The site on RsfS, a bacterial ribosomal silencing factor, poses a mixed chemical problem. A loop offers backbone hydrogen-bonding groups beside a methionine and an aspartate, strands mingle acidic and hydrophobic side chains, and a helical stretch displays aromatic rings and leucines. An antibody Fv must cover the greasy surfaces while giving any buried polar group a partner.

Target sequence: MKGNHILTDPAHDPVHDSEPDPERVEIPADATELAHRIVEIAADKKGNDILLLRTAELTSMADFFVICSGRSDRQVQALAGAIVDELRDDGIRPLGIEGRQSARWILLDFGSVIVHVFAPDEREFYGLERLWGKAAQVVRVV

Starting Fv: VH: QVQLVQSGAEVKKPGASVKVSCKASGYGRTLVDINWVRQAPGQGLEWMGEINPSRGKAYYDEKFQGRVTMTRDTSISTAYMELSRLRSDDTAVYYCARSRYFPPYYFDYWGQGTTVTVSS VL: DIQMTQSPSFLSASVGDRVTITCRASQSINFFVAWYQQKPEKAPKRLIYKDTVLESGVPSRFSGSGSGTEFTLTISSLQPEDFATYYCQQFDANLTTFGQGTKLEIK

The two are predicted to dock like this:
């Protein structure tokens, strides 16, 4: 499987393999803190099947994905809203949001962390957990 | 309307480097990646890698790791692909193409292509 | 890595013919396939994404189908502007892979 080398600094030469473990990308502590904070908020707001994936070695999109479900469109909206609102109180704003209107799949882009909030049928249909099956599962809250 | 406009054709000698630019309307919007795909004469499409323009983070196909650098300049909505230590079999048309996060990994807009010729 | 093999590599057909191009994955795909049309000296253009969804402005004579390891693009009644090279594309296992292409020529 290709794709184990991730560049994280656009102003410098591409990140090449470090000698001891060229496949492991260093993740800033604040990205890790943000990812775990989002998991906490989702759990506190009764998000279903919350999954934290380490994606830094696999994609340019983010260092982590958080995937979770609400049981209904209203709960998906509420869950995504809670994440946005509580992080705003922490001084953190999303770079972008997609899917808010339909509330079947809401994507929150916090830069280092991307959050996917799904309705259950949409989660199964798109299968992002299978698509990103090579990513380490850092946390799972059922 | 989204449009990707690339820099002009390049002629290079073996061992040199080439840097191709891709100016995108709406570049710097979140939730998109800029991808680089090349096509050798008479051959098919070959994905080289992608860059996230908002983070500046890039991800390369293993075949090009160590020779390719993808960067961007958000102030002018431009992505760059630089390929070093050129060989004659790097002769190709190089395309930039946009993909979205939602749904991901399908290239909805393509640049016009940049012909790079590597010859002695 | 998932390899995508298109067949046929070359197809000679007449205006009005029904043509089918097949793309076969080396292993089952966990996501969706897209189809692109490329005319000489031009960049590729997306025709179909998510296996079966036609891009806006693509004529209804184009259709996509398939699942698992086998995907097809069908042109129900070939028109003069359809003579081009066609590529399938998959994204799975964190990699983008194209088929080698099918050149559709006038008979």
């Amino acid at each position: 499987m290709k794709g184990n080398h991730i560049l994280t600094d656009p102003a410098h030469d591409p990140v090449h393999d470090s000698e001891p473990d060229p496949e492991r990308v260093e993740i800033p502590a604040d990205a890790t803190e943000l990812a775990h904070r989002i998991v906490e908020i989702a759990a506190d707001k009764k998000g279903n099947d919350i999954l934290l994936l380490r994606t830094a070695e696999l994609t340019s999109m983010a260092d982590f994905f958080v995937i979770c479900s609400g049981r209904s469109d209203r709960q998906v909206q509420a869950l995504a809203g809670a994440i946005v609102d509580e992080l705003r109180d922490d001084g953190i704003r999303p770079l972008g949001i997609e899917g808010r209107q339909s509330a079947r799949w809401i994507l929150l882009d916090f830069g280092s962390v991307i959050v996917h909030v799904f309705a259950p049928d949409e989660r199964e249909f798109y299968g992002l957990e299978r698509l990103w099956g090579k990513a380490a599962q850092v946390v799972r809250v059922v | 309307q989204v449009q990707l406009v690339q820099s002009g054709a390049e002629v290079k000698k073996p061992g040199a480097s080439v840097k191709v630019s891709c100016k995108a309307s709406g570049y710097g919007r979140t939730l998109v990646d800029i991808n680089w795909v090349r096509q050798a004469p008479g051959q098919g499409l070959e994905w080289m890698g992608e860059i996230n323009p908002s983070r500046g983070k890039a991800y390369y196909d293993e075949k090009f790791q160590g020779r390719v650098t993808m960067t961007r300049d958000t102030s002018i909505s431009t992505a760059y692909m630089e390929l070093s230590r050129l060989r004659s079999d790097d002769t190709a048309v190089y395309y930039c193409a946009r993909s979205r996060y939602f749904p991901p990994y399908y290239f909805d807009y393509w640049g016009q292509g940049t012909t790079v010729t590597v010859s002695s | 890595d998932i390899q995508m093999t298109q067949s046929p590599s070359f197809l000679s057909a007449s205006v009005g013919d029904r043509v089918t191009i097949t793309c076969r994955a080396s292993q089952s795909i966990n996501f969706f396939v897209a189809w692109y049309q490329q005319k000489p000296e031009k960049a590729p253009k997306r025709l179909i994404y998510k296996d079966t969804v036609l891009e806006s402005g693509v004529p209804s004579r184009f259709s996509g189908s398939g699942s698992g390891t086998e995907f097809t693009l069908t042109i129900s009644s070939l028109q003069p502007e359809d003579f081009a090279t066609y590529y399938c594309q998959q994204f799975d296992a964190n990699l983008t892979t194209f088929g080698q292409g099918t050149k559709l020529e006038i008979k």

H: and L: mark the binder's heavy and light chains, and unprefixed residues belong to the target. Numbering is sequential along each chain. All structures and binding changes here are computed predictions, not measurements.

## Trial 1: L:L95T

Problem. L:L95, in CDR-L3, has no lasting contact with the target. Briefly, what does L:L95T do to predicted binding?

Solution. Essentially nothing, so the starting design remains the current lead. Threonine makes no lasting contact either, which probably explains the indifference.

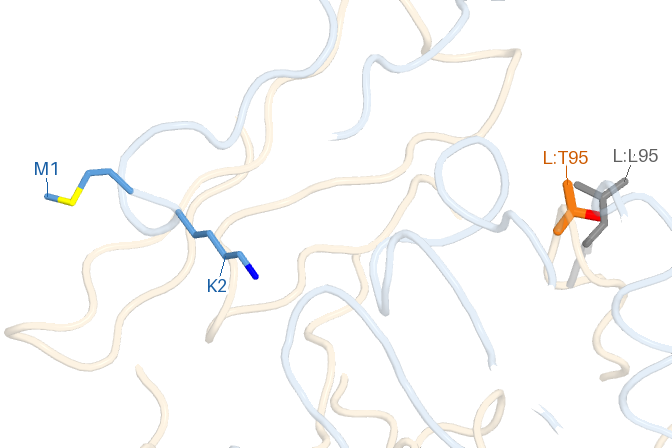
L:L95T near M1 and K2, with the old side chain gray, the new one orange and target residues blue. Throughout, dashed lines are the polar contacts of just the one model drawn; the discussion ignores those that don't recur across predictions.

## Trial 2: H:R55H, L:F91A, L:L95Q

Problem. H:R55 forms a salt bridge with D63, rests against A62 and hydrogen-bonds to the G111 backbone. L:F91 covers L131 and W132, while L:L95 is unengaged. Do these mutations improve binding?

Solution. No, they make predicted binding far worse. The pose shifts, histidine reaches G111 and the M61 backbone without pairing with D63, alanine only grazes L131, and glutamine stays unengaged. Losing the salt bridge, the aromatic cover or both could be responsible.

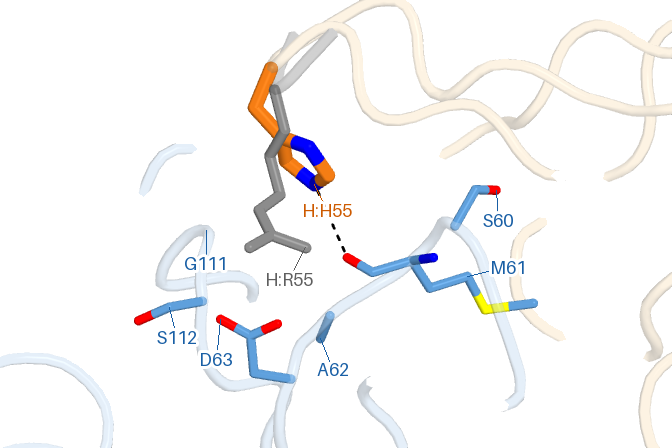
H:R55H with M61, A62, D63 and G111.

## Trial 3: L:N94Y

Problem. L:N94, in CDR-L3, lies against L58 and W132 and hydrogen-bonds to the L58 backbone. Is L:N94Y harmful or helpful?

Solution. Very harmful, the model suggests. Tyrosine keeps only the packing against L58, and H:E50 loses its bond to the S60 backbone. The ring may be too bulky here, disturbing the neighboring hold on the target loop.

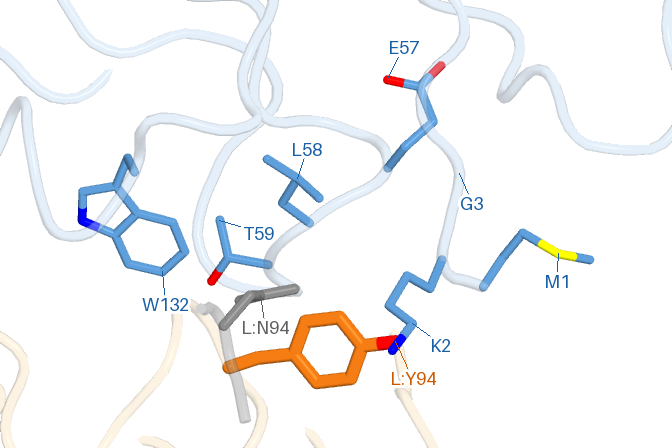
L:N94Y with L58, T59 and W132.

## Trial 4: H:Y59K, L:A93W

Problem. H:Y59, in CDR-H2, leans on L58, and L:A93 just brushes L131. If we swap in H:Y59K and L:A93W, does the binder hold on any differently?

Solution. Yes, its predicted hold is much weaker. Tryptophan meets L131, W132 and K134, but lysine only skims E57 and L58, the pose shifts, and H:E50 loses its S60 backbone bond. The added packing apparently cannot offset the disruption, though neither mutation can be blamed alone.

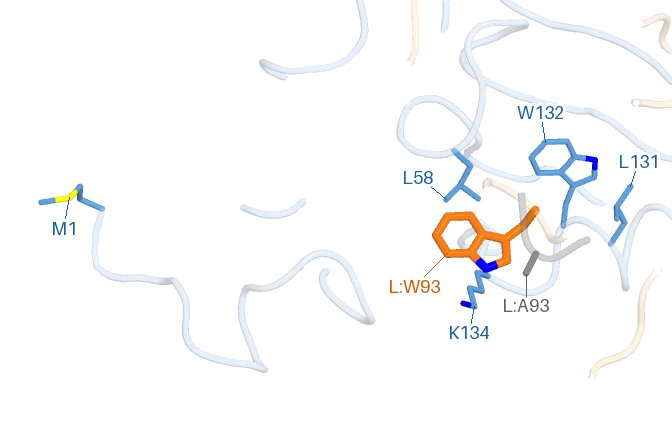
L:A93W with L131, W132 and K134.

## Trial 5: H:L31K, H:Y59V

Problem. H:L31, in CDR-H1, lies across G96, E98 and D109, while H:Y59 contacts L58. Judge this variant: does binding drop?

Solution. Yes, predicted binding drops. Lysine hardly engages the acidic strands, valine contacts T59 and S60 instead of L58, and the salt bridge from H:R100 to E98 disappears. Both replacements of H:Y59 accompany losses, suggesting that its ring matters, but neither is tested alone.

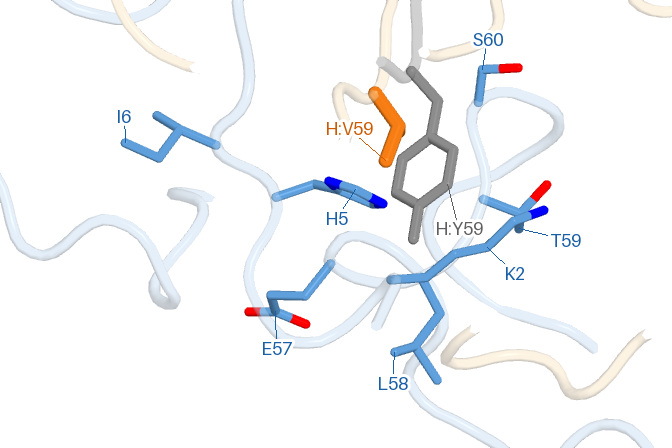
H:Y59V with L58, T59 and S60.

## Trial 6: H:N52V, L:F32V

Problem. H:N52, in CDR-H2, hydrogen-bonds to the S60 backbone. L:F32, in CDR-L1, meets F125 and Y126. Is the double valine variant predicted to bind more strongly?

Solution. No, it is predicted to bind far more weakly. H:V52 touches S60 and M61, but its side chain cannot hydrogen-bond, and L:V32 falls out of contact. Either the missing polar partner or the missing ring could account for the loss.

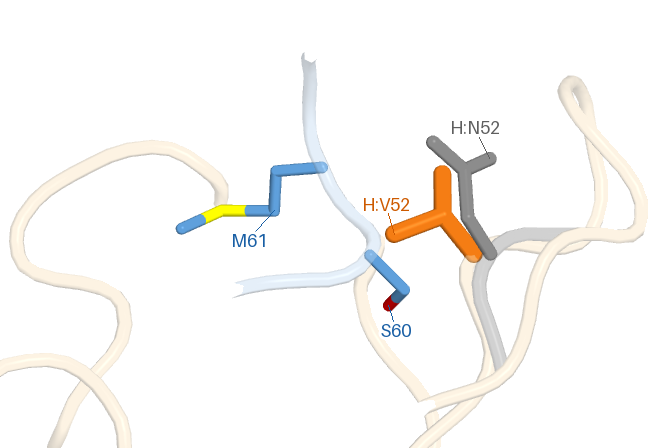
H:N52V with S60 and M61.

## Trial 7: H:F102V

Problem. H:F102, in CDR-H3, sits against E98 and W105. In short, how does H:F102V affect binding?

Solution. No real effect is predicted. Valine reaches the same residues, so a large aromatic ring seems dispensable here. The mutation is not carried forward.

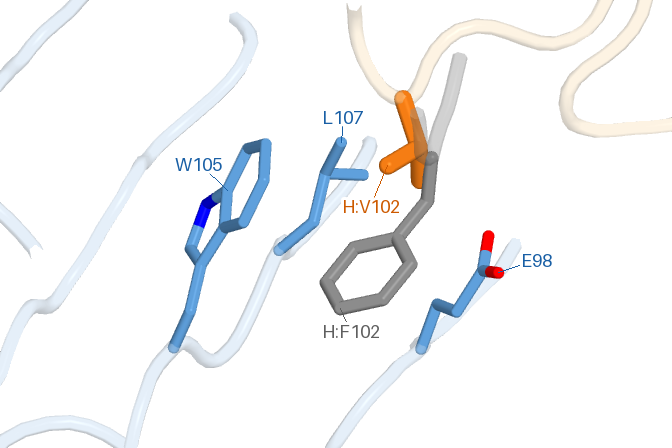
H:F102V with E98, W105 and L107.

## Trial 8: L:N94G

Problem. L:N94 still contacts L58 and W132 and bonds to the L58 backbone. Does L:N94G improve binding?

Solution. Yes, predicted binding improves, and this becomes the current lead. Glycine scarcely meets either residue, while L:F31 gains contact with Y126. Together with the tyrosine result, this suggests that a small, flexible residue lets the light chain settle better, outweighing a lost hydrogen bond.

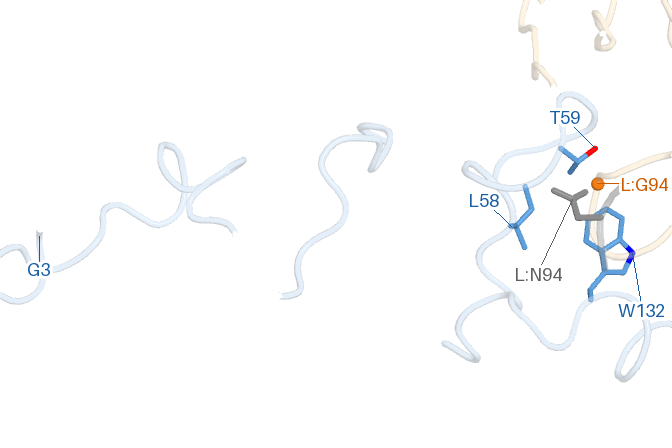
L:N94G with L58, T59 and W132.

## Trial 9: L:N30D

Problem. L:N30, in CDR-L1, rests against R130. Is L:N30D harmful or helpful?

Solution. Neither, by prediction, and the current lead stands. Aspartate keeps the contact but forms no salt bridge. Neighboring opposite charges need not pay off, perhaps because water already satisfies both.

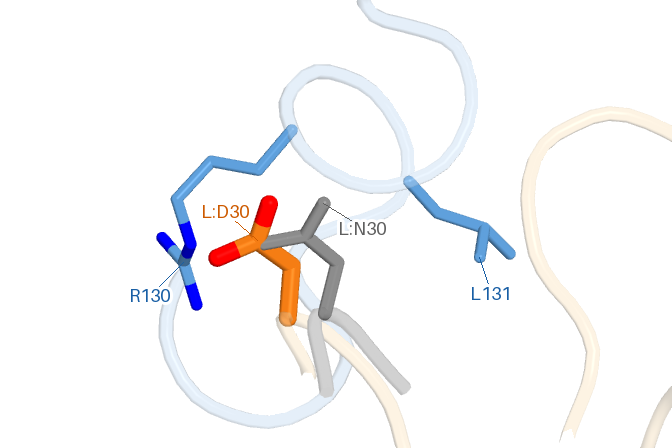
L:N30D with R130 and L131.

## Trial 10: L:F31V, L:D92E

Problem. L:F31 now nestles against Y126, L128 and L131, while L:D92 brushes L131 and K134. If we swap in L:F31V and L:D92E, does the hold change?

Solution. Yes, the modelled hold weakens. Valine only grazes R130, glutamate skims R130 and L131, and H:N52 loses its backbone bonds to S60 and M61. Reduced hydrophobic cover on the helix is a plausible cause, although the mutations are not separated.

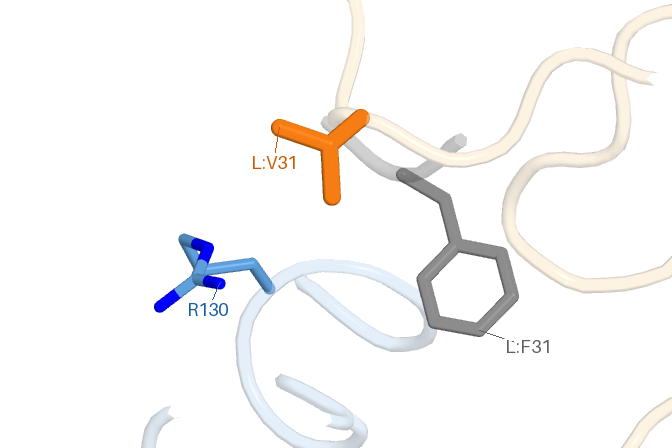
L:F31V with R130, the old binder laid onto the new pose.

## Trial 11: H:L31R, H:Y101F, H:F102G

Problem. H:L31 contacts G96, E98 and D109. In CDR-H3, H:Y101 contacts M61, L107 and I114, and H:F102 contacts E98, G99 and W105. Judge this variant: does binding drop?

Solution. No, predicted binding climbs, and all three mutations enter the current lead. Arginine lies against G96 and D109, phenylalanine meets M61, D109 and I114, and glycine makes only glancing contacts. H:P103 gains W105 and Y126, while H:P104 leaves W105 and L:F31 leaves Y126 and L128. Glycine may let CDR-H3 reseat, arginine may suit the acidic surroundings, and phenylalanine may avoid burying a hydroxyl, but their separate contributions are unknown.

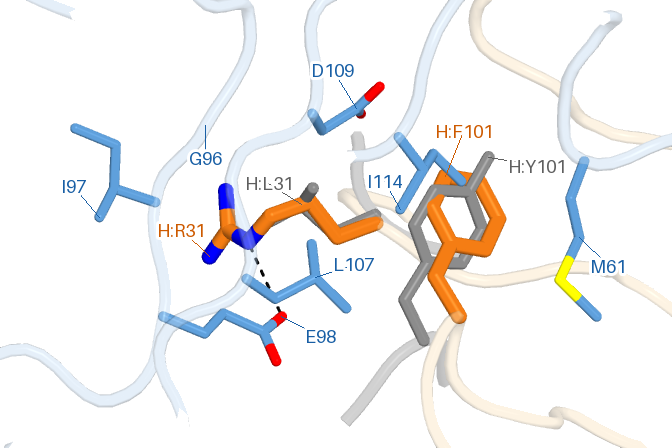
H:L31R and H:Y101F with M61, G96, E98, D109 and I114.

## Trial 12: H:I51Q, L:K50L

Problem. H:I51 hardly reaches S60. L:K50, in CDR-L2, lies along F125 and Y126 and hydrogen-bonds to the latter. Is this variant predicted to bind more strongly?

Solution. No, predicted binding is comparable, so the current lead is unchanged. Glutamine remains marginal, and leucine touches both rings without the hydrogen bond. Lysine's hydrocarbon stem may be what counts here.

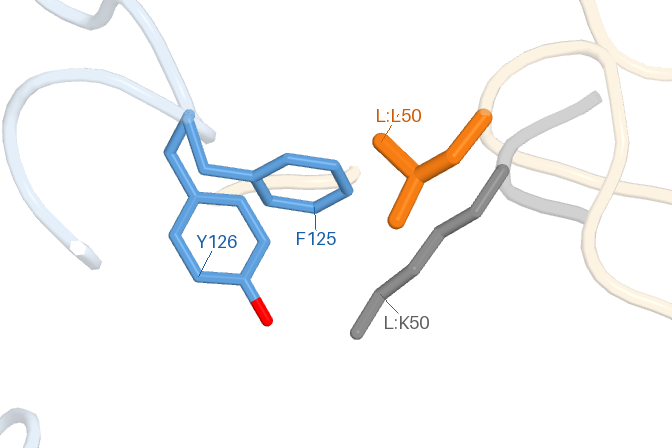
L:K50L with F125 and Y126.

## Trial 13: H:R29F, H:D33L

Problem. In CDR-H1, H:R29 has no lasting target contact, and H:D33 hydrogen-bonds to S60. Briefly, what do H:R29F and H:D33L do to binding?

Solution. They improve it in the model, and both join the current lead. Leucine settles against M61, while phenylalanine stays unengaged. Trading a charge for hydrophobic packing plausibly helps, since S60 has other polar partners, but an indirect effect of H:R29F cannot be excluded.

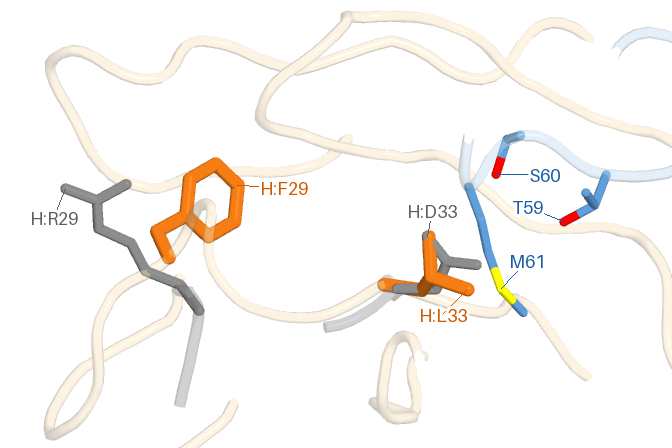
H:D33L and H:R29F with T59, S60 and M61.

## Trial 14: H:Y105W

Problem. H:Y105, in CDR-H3, contacts M61, L131 and W132 and hydrogen-bonds to W132. Does H:Y105W improve binding?

Solution. No, it makes predicted binding worse. Tryptophan adds contact with L128 but gives up the hydrogen bond, and L:A93 loses its backbone bond to L131. The larger ring probably fits less well with this polar network.

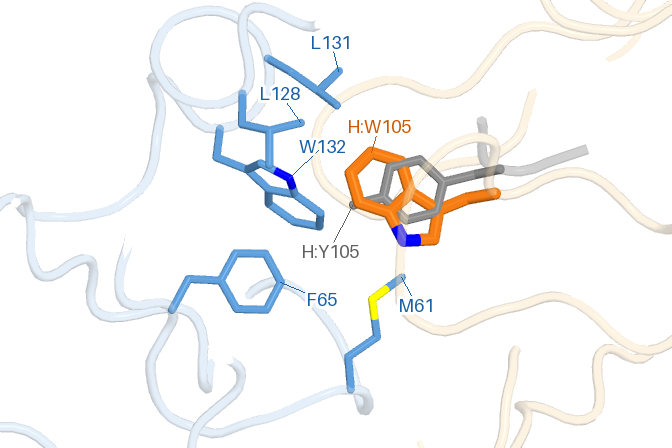
H:Y105W with M61, L128, L131 and W132.

## Trial 15: L:F31K, L:D92R

Problem. L:F31 by now has no lasting target contact, and L:D92 only skims L131 and K134. Are L:F31K and L:D92R harmful or helpful?

Solution. Neither, according to the prediction, and they are not kept. Lysine reaches F125, and arginine brushes R130 and L131. Unlike in trial 10, the ring being removed is already disengaged, which may explain the tolerance.

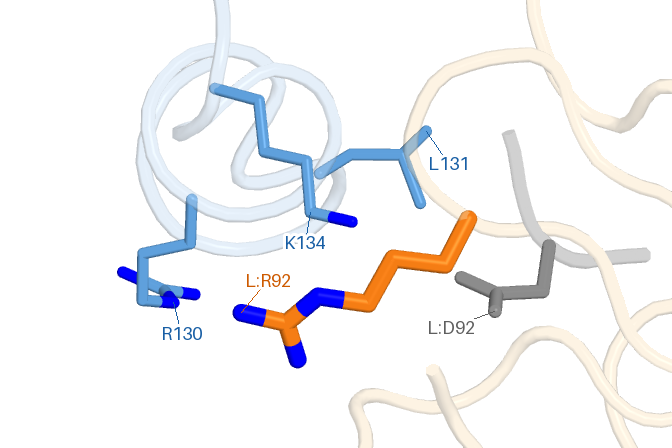
L:D92R with R130, L131 and K134.

## What the predictions favor

The best design comes from trial 13 and is predicted to bind far better than the start. It carries H:R29F, H:L31R, H:D33L, H:Y101F, H:F102G and L:N94G.

Final Fv: VH: QVQLVQSGAEVKKPGASVKVSCKASGYGFTRVLINWVRQAPGQGLEWMGEINPSRGKAYYDEKFQGRVTMTRDTSISTAYMELSRLRSDDTAVYYCARSRFGPPYYFDYWGQGTTVTVSS VL: DIQMTQSPSFLSASVGDRVTITCRASQSINFFVAWYQQKPEKAPKRLIYKDTVLESGVPSRFSGSGSGTEFTLTISSLQPEDFATYYCQQFDAGLTTFGQGTKLEIK

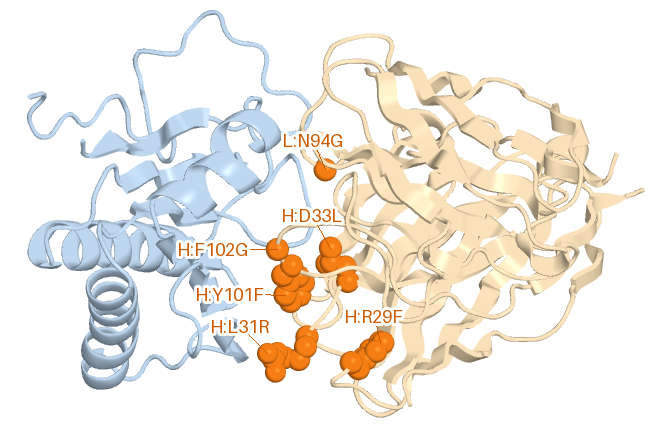
The final complex, with the target pale blue, the binder pale orange and side chains that differ from the start as orange spheres.

At the target loop, the predictions favor polar partners flanked by hydrophobic ones. H:E50 and H:N52 hydrogen-bond around S60, H:R55 and H:K57 pair with D63, H:Y59 covers L58, and H:L33 meets M61. On the strands, H:R100 supplies a positive charge for E98, while H:F101 and H:P103 offer nonpolar surfaces to I114 and W105.

On the helix, they favor aromatic side chains at L:F32, L:F91 and H:Y105, together covering Y126, L131 and W132, with hydrogen bonds from H:Y105 and the L:A93 backbone. Glycine is favored at L:94, and H:102 needs no ring.

The predictions argue against extra bulk at L:94 and H:105. With less certainty, because the mutations come in combination, they also discourage enlarging L:A93, removing the rings of H:Y59, L:F32 and L:F91, or giving up the polar contacts of H:N52 and H:R55.